# Side-chain replacements in a minibinder against an Actinomycetes 8-oxo-dGTP diphosphatase

The starting design is a 90-residue minibinder that lays its four strands against strands, loops and a short helical stretch of the target, an 8-oxo-dGTP diphosphatase from Actinomycetes.

Target sequence: MTISADDSGPVRIVPAVLRDGDRVLLCHRSAGRRWYPDVWDLPGGHVEEGEDPKESLVRELREELGITASEPSSPPMHEIRTATFDMQIWLVDRWTGTPVNAAPDEHDAVAWFETSDLDSLRLAHESYLSMLTAVLVT

Starting binder sequence: GPLSLDVDEEKLKEELKELGAKLAIEGNEEHLQYLILLKRKNYTEEALKKMEEVAKEIEERAKKEGLEVKVKILNFERYIFATVQIRKKQ

Predicted structure:
């Protein structure tokens, strides 16, 4: 980790819900990951120093999925706060390119899921099931 | 151009479909993923065996073409994935 041990606040994270019709894109975290191994998670990552959260979102989606996403025009759809993370989750409906697993050292699969598939997954955060179900039902 | 393998993808898709499995293929210039999905409601031993055979065929082709490849079977409550992750050697 490039951040020093005296980092004094929760890490800001910007996960993205990529929605295509009634499907959402998830990335499976490899079993070797230090945090949240072997679970399905949203793509996205840390907000870097000096970045606007939307800039971080676009950069992370390019790095992880190989796509160029449009910046969201709406506020974050959901927020998860823990002692170590402040996560603002953004809905992304538009991008160019086909999502691929562009970070195969970190994710061992990238896949689309419908609402009926979500409750059988080990998800990175307990609130994901209700949140994702709500966005896909509408 | 996008990274690809010398395999008959349409044949593989059709063979898997006949056994209730789906093949998704996504790639760009540096990364290629073959993903085989079998919902457990469609599970048969024949389907699982075919998924493993196809993943192995893809792995062997990728190695023959000098590419890095990783194969994994992911078991979940309602479905099984076979994933093959391919990239150019560094």
């Amino acid at each position: 980790m490039t951040i020093s041990a005296d980092d004094s606040g929760p890490v800001r994270i910007v996960p993205a819900v990529l929605r295509d019709g009634d499907r959402v894109l998830l990335c499976h975290r490899s079993a070797g990951r230090r945090w949240y191994p072997d679970v399905w998670d949203l793509p996205g990552g840390h907000v870097e120093e000096g970045e606007d959260p939307k800039e971080s979102l676009v950069r992370e989606l390019r790095e992880e999925l190989g796509i160029t996403a449009s910046e969201p025009s709406s506020p974050p759809m959901h927020e998860i706060r823990t002692a170590t993370f402040d996560m603002q989750i953004w809905l992304v409906d538009r991008w160019t390119g086909t999502p691929v697993n562009a970070a195969p050292d970190e994710h061992d699969a990238v896949a689309w899921f419908e609402t009926s598939d979500l409750d059988s997954l080990r998800l990175a955060h307990e609130s994901y099931l209700s949140m994702l179900t709500a966005v896909l039902v509408t | 151009g996008p990274l690809s393998l010398d395999v008959d993808e349409e044949k593989l898709k059709e063979e898997l479909k006949e056994l209730g499995a789906k093949l998704a293929i996504e790639g760009n210039e540096e990364h290629l993923q073959y993903l085989i999905l079998l919902k457990r409601k469609n599970y048969t031993e024949e389907a699982l065996k075919k998924m493993e055979e196809v993943a192995k065929e893809i792995e062997e082709r990728a190695k023959k073409e000098g590419l890095e490849v990783k194969v994994k079977i992911l078991n979940f409550e309602r479905y099984i994935f076979a994933t093959v992750q391919i990239r150019k050697k560094q």

On one side, binder E26 and H31 rest on the target loop running from T98 to P104. In the middle, binder Q33, T83 and Q85 hydrogen-bond to the target backbone at D108 and V110. On the other side, binder F76, Y79 and F81 cover target H28, W40, F113 and L121.

All structures and binding effects are computed rather than measured. Each design is built on and compared with the parent sequence, meaning the best one so far, and replacements are always in the binder.

## 1. H31W+Q85Y

Consider H31W+Q85Y. Relative to the parent sequence, predicted affinity is lowered. Binder H31 originally hydrogen-bonds to the backbone of target A102, and binder Q85 to target N101 and the D108 backbone. Larger rings may fit poorly among these polar groups, but the variant cannot be placed reliably, so its contacts are unknown.

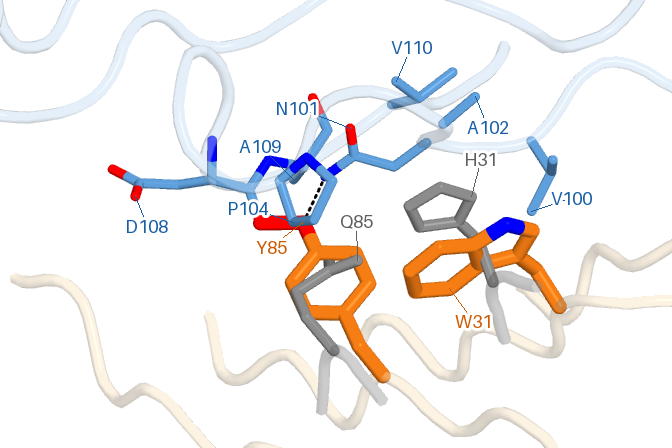
H31W and Q85Y near target N101, A102, P104 and D108, with old side chains gray, new ones orange and target residues blue. The close-ups each come from a single predicted structure, whose polar contacts are dashed; only those that persist from model to model count as bonds in the text.

## 2. H31F+R78I

The H31F+R78I variant is predicted to bind less tightly than the parent sequence. Binder R78 forms a salt bridge with target D119 and a hydrogen bond to the S116 backbone. Isoleucine can make neither, and phenylalanine cannot reproduce the hydrogen bond of binder H31. Either loss could matter, though the variant's position is uncertain.

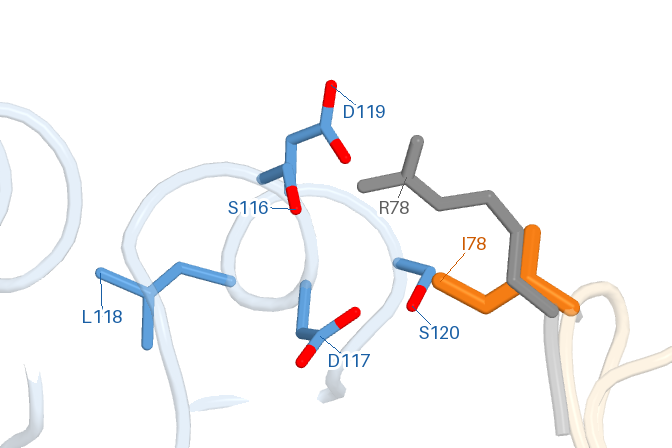
R78I near target S116, D119 and S120, with the variant laid onto the parent's pose.

## 3. E26D+L37I

The binder bearing E26D+L37I is predicted to engage the target far more tightly, and it becomes the parent sequence. Binder E26 rests on target T98, whereas the shorter aspartate only grazes T98, P99 and V100. Binder position 37 makes no lasting contact in either form, and binder Y79 loses its packing against target L121. These contacts do not explain the gain.

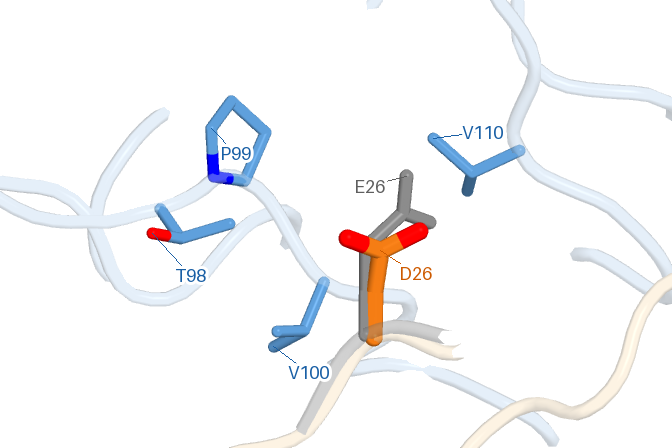
E26D beside target T98, P99 and V100.

## 4. L74Q+Q85R

The sequence containing L74Q+Q85R binds much more loosely in the prediction. In the parent, binder L74 lies against target H28 and D108, while binder Q85 hydrogen-bonds to target N101 and the D108 backbone. No dependable arrangement emerges for the variant. Glutamine may weaken the nonpolar packing, and arginine may be too long to preserve the hydrogen bonds.

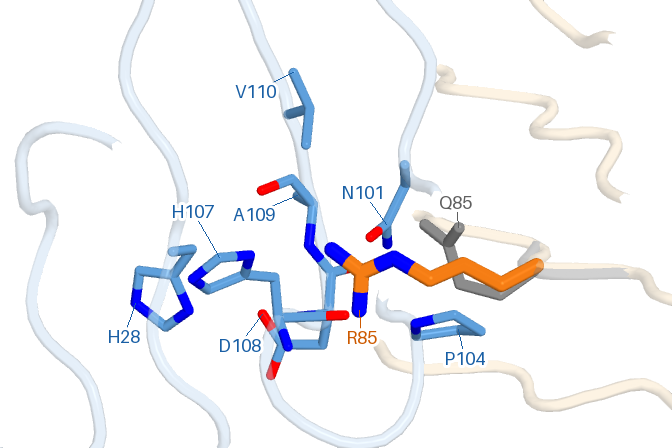
Q85R near target N101, P104 and D108, with the variant laid onto the parent's pose.

## 5. E77Y+Y79K

Consider E77Y+Y79K. Computed affinity falls far below that of the parent sequence. Binder Y79 rests against and hydrogen-bonds to target D117, which lysine only brushes despite its complementary charge. Binder position 77 goes from faint contact with target D119 and S120 to none that persists. Losing the ring at 79 may contribute, but the replacements cannot be separated.

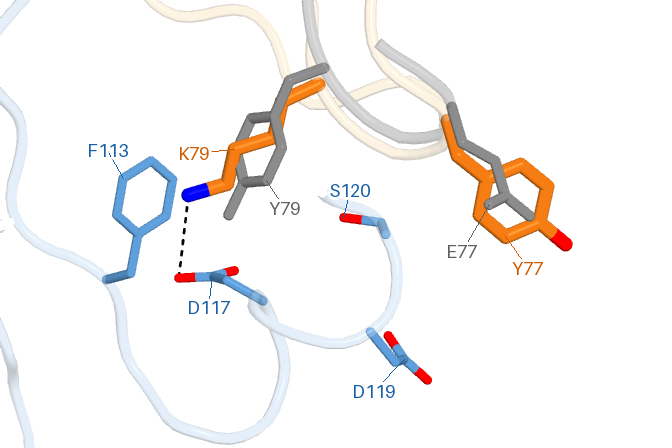
E77Y and Y79K near target F113, D117, D119 and S120.

## 6. K72H+E77Q

The modelled complex with the K72H+E77Q variant is less tight than the parent's. Histidine at binder position 72 still lies against target D108 but loses the salt bridge, as expected of a shorter, mostly neutral side chain. Binder position 77 stays marginal, so the missing charge pair is the likelier cause.

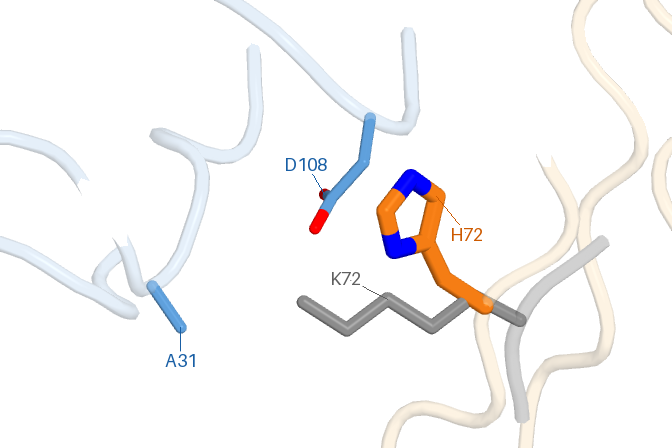
K72H beside target A31 and D108.

## 7. D26T+H31I

The binder bearing D26T+H31I is expected to engage the target more tightly, and both replacements are carried forward. Binder T26 hydrogen-bonds to the backbone of target P99, which aspartate hardly reaches. At binder position 31, contact with target N101, A102 and P104 gives way to contact with V100 and A102, nonpolar partners that suit isoleucine.

The whole binder also shifts. Its K22 gains a salt bridge with target D117 and a hydrogen bond to the W112 backbone, while its K70 loses a salt bridge with target D105 and its L74 leaves target H28. The benefit may therefore be spread across the interface.

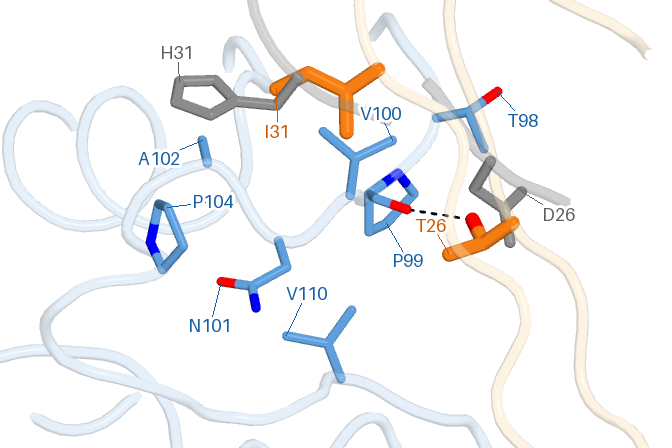
D26T and H31I along target P99, V100 and A102.

## 8. L74V+F81T

The sequence containing L74V+F81T is predicted to bind far more loosely. In the parent, binder F81 sits against target H28 and W40, and binder L74 against target D108. Both new side chains are shorter and probably leave that surface poorly covered, although there is no reliable model of the complex.

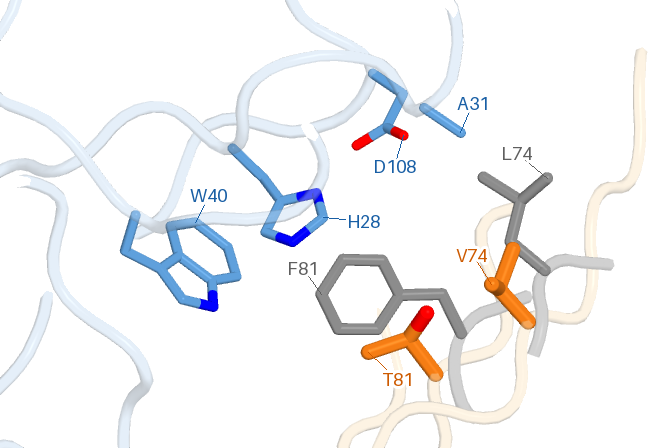
L74V and F81T near target H28, W40 and D108.

## 9. K22W+Q33W

Consider K22W+Q33W. Predicted affinity is sharply lowered from that of the parent sequence. Binder K22 pairs with target D117, and binder Q33 lies against target A109 while hydrogen-bonding to the V110 backbone. The tryptophans remove a charge and an amide and may crowd the target strand. Where the variant would sit is unresolved.

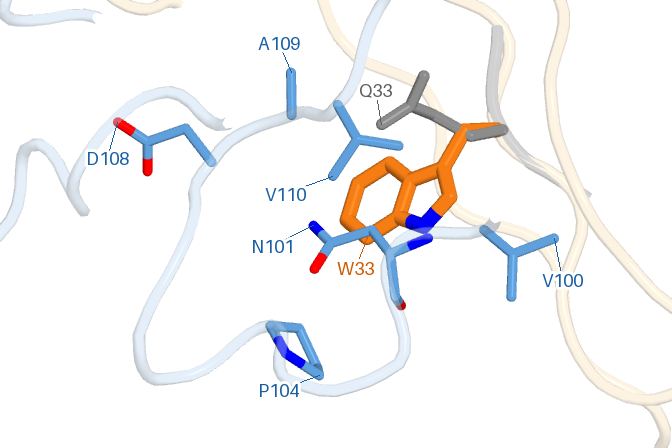
Q33W near target N101, A109 and V110, with the variant laid onto the parent's pose.

## 10. L19E+Q85N

The L19E+Q85N variant is computed to bind much less tightly than the parent sequence. Binder position 85 trades a hydrogen bond to the target N101 backbone for bonds to N101 and the D108 backbone. The binder shifts, and its K22 loses both target W112 and D117. Binder position 19, in a helix, has no stable target contact in either form. The shorter amide may pull the binder out of place, or the new charge may disturb its fold.

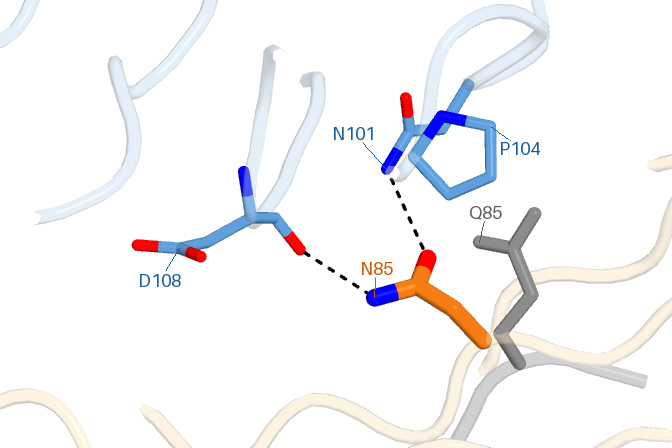
Q85N beside target N101, P104 and D108.

## 11. N28D+M51L

The binder bearing N28D+M51L is predicted to engage the target far less tightly. Binder N28, in a loop, leans on target V100, while binder M51 lies in a helix without steady target contact. A carboxylate beside valine may be costly to shield from water, but the variant has no trustworthy placement, and an effect on its fold is also possible.

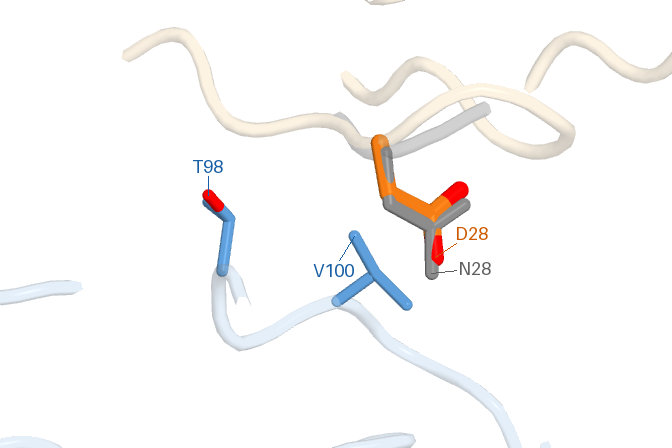
N28D near target T98 and V100.

## 12. K22F+N28S

The sequence containing K22F+N28S is expected to bind much more loosely. Phenylalanine cannot form the bonds that binder K22 makes to target D117 and the W112 backbone, and serine offers target V100 less surface than asparagine does. Both explanations are inferred from the parent, since the variant's position is uncertain.

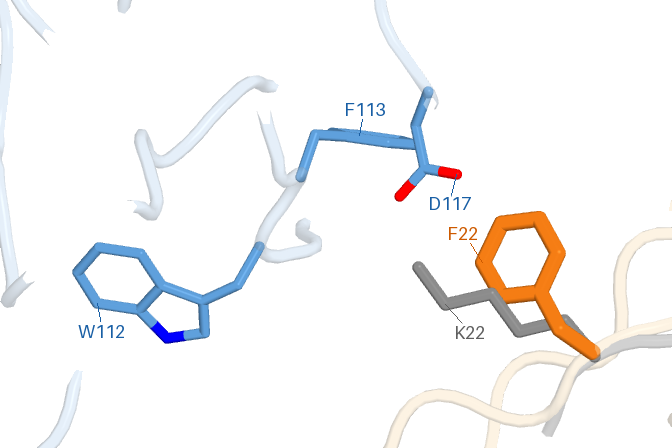
K22F near target W112, F113 and D117.

## 13. K39Y+T83H

Consider K39Y+T83H. Predicted affinity is about unchanged, and the parent sequence is kept. Tyrosine at binder position 39 preserves the packing against target S120 but loses the hydrogen bond. Binder position 83 skims target D108 and A109 in either form. Elsewhere, binder Q33 gains target N101 while binder I31 loses target V100 and A102, so the changes may cancel.

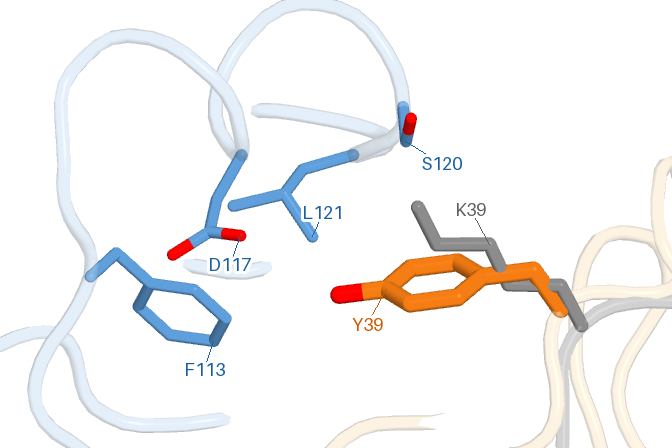
K39Y near target D117, S120 and L121.

## 14. L35F+Y79L

The L35F+Y79L variant is predicted to bind far less tightly than the parent sequence. Binder L35 sits against target A109, where a ring may be too bulky. Binder Y79 touches target L121 and makes a hydrogen bond to target W40 that leucine cannot supply. With no convincing placement for the variant, the cause remains open.

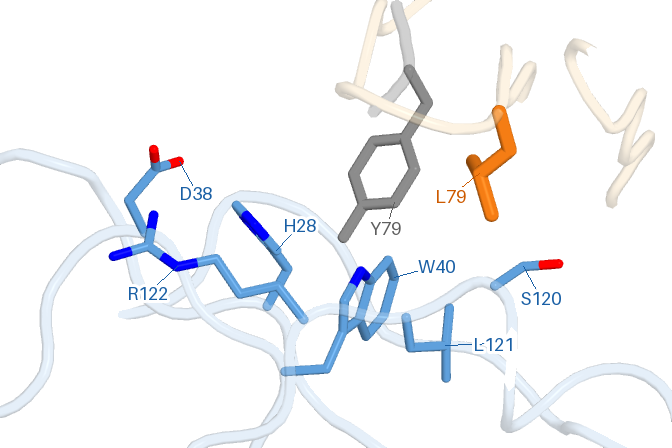
Y79L near target W40, L121 and R122.

## 15. A24M+T26L

The binder bearing A24M+T26L is computed to engage the target far more tightly, and it becomes the parent sequence. Binder M24 reaches target A111, where alanine makes no lasting contact. Binder L26 exchanges threonine's hydrogen bond for packing against target P99, V100 and V110. Binder Y79 also gains a bond to the target R122 backbone, while binder K22 loses its bond to target W112. The added nonpolar burial plausibly outweighs the lost hydrogen bonds.

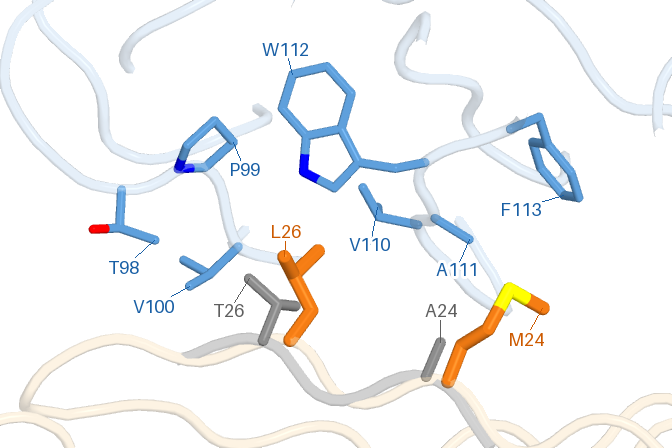
A24M and T26L beside target P99, V100, V110 and A111.

## 16. I37V+L74M

The sequence containing I37V+L74M binds much more loosely in the prediction. Binder position 37 loses its light touch on target W40, binder M74 meets target D108 as leucine does, and binder K39 no longer rests against target S120. These small changes do not readily explain so large a drop.

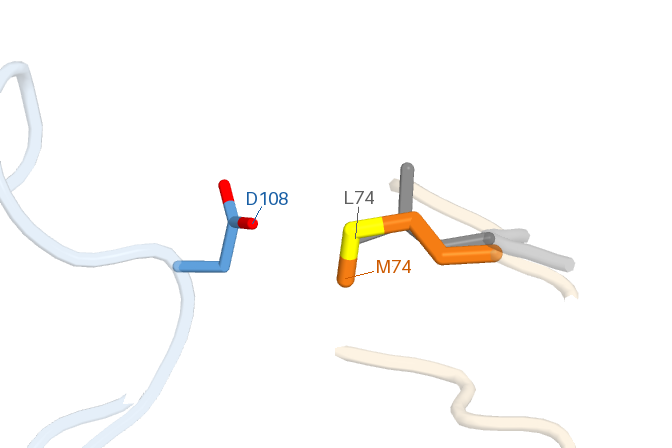
L74M beside target D108.

## 17. F76Y+Y79I

Consider F76Y+Y79I. Modelled affinity is about level with that of the parent sequence, which is retained. Binder Y76 keeps its contact with target H28 and D38, adds a hydrogen bond to D38 and reaches R122. Binder I79 loses the hydrogen bonds to target W40 and R122 and only grazes S120 and L121. The salt bridge to target D117 passes from binder K22 to K39, and binder L26 leaves target P99 and V100. Gains and losses appear to balance.

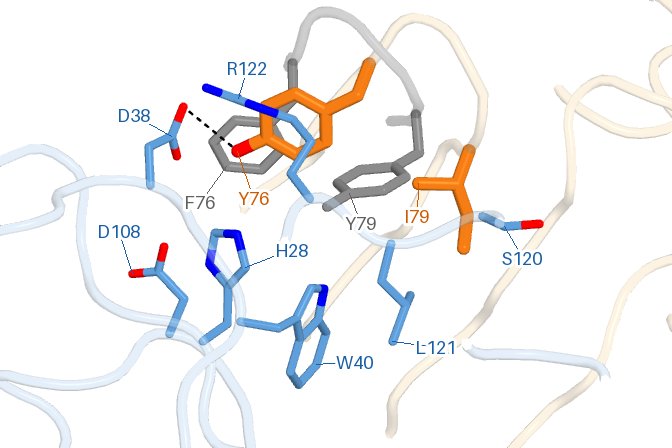
F76Y and Y79I near target H28, D38, W40 and R122.

## The best design and what the target favors

The best design carries A24M+E26L+H31I+L37I relative to the start. It has a confidently modelled interface and is predicted to bind far more tightly than the starting design.

Final binder sequence: GPLSLDVDEEKLKEELKELGAKLMILGNEEILQYLIILKRKNYTEEALKKMEEVAKEIEERAKKEGLEVKVKILNFERYIFATVQIRKKQ

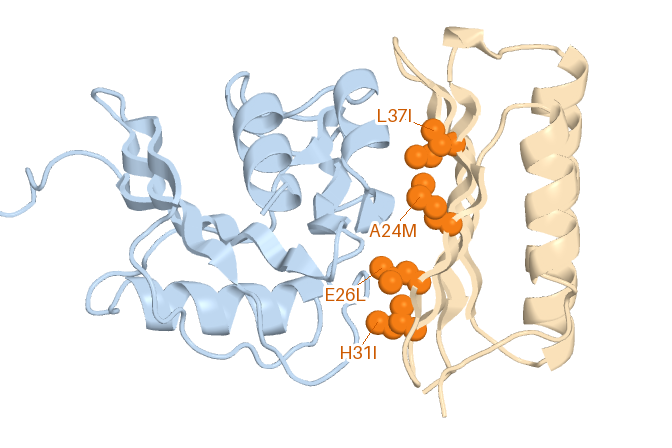
The final complex, with the target pale blue, the binder pale orange and side chains that differ from the start as orange spheres.

Because replacements come in pairs, preferences at single positions are inferences. The predictions favor nonpolar, nonaromatic side chains at binder positions 24, 26 and 31, covering target P99, V100, V110 and A111. They also favor rings at binder positions 76 and 81, against target H28, D38 and W40. Binder Y79 supports this patch, and its loss is tolerated only in the design that pairs isoleucine there with F76Y.

Between these patches, the predictions favor binder Q33 and Q85 for hydrogen bonds to the target backbone, with binder L35 and L74 for packing. Binder K72 and K22 complement target D108 and D117, although binder K39 may substitute at D117.

The predictions argue against bulky aromatics at binder positions 22, 31, 33 and 35, and against an acidic or smaller residue in place of binder N28. Even conservative replacements deserve caution at binder L74 and Q85, since every design that alters either has lower predicted affinity.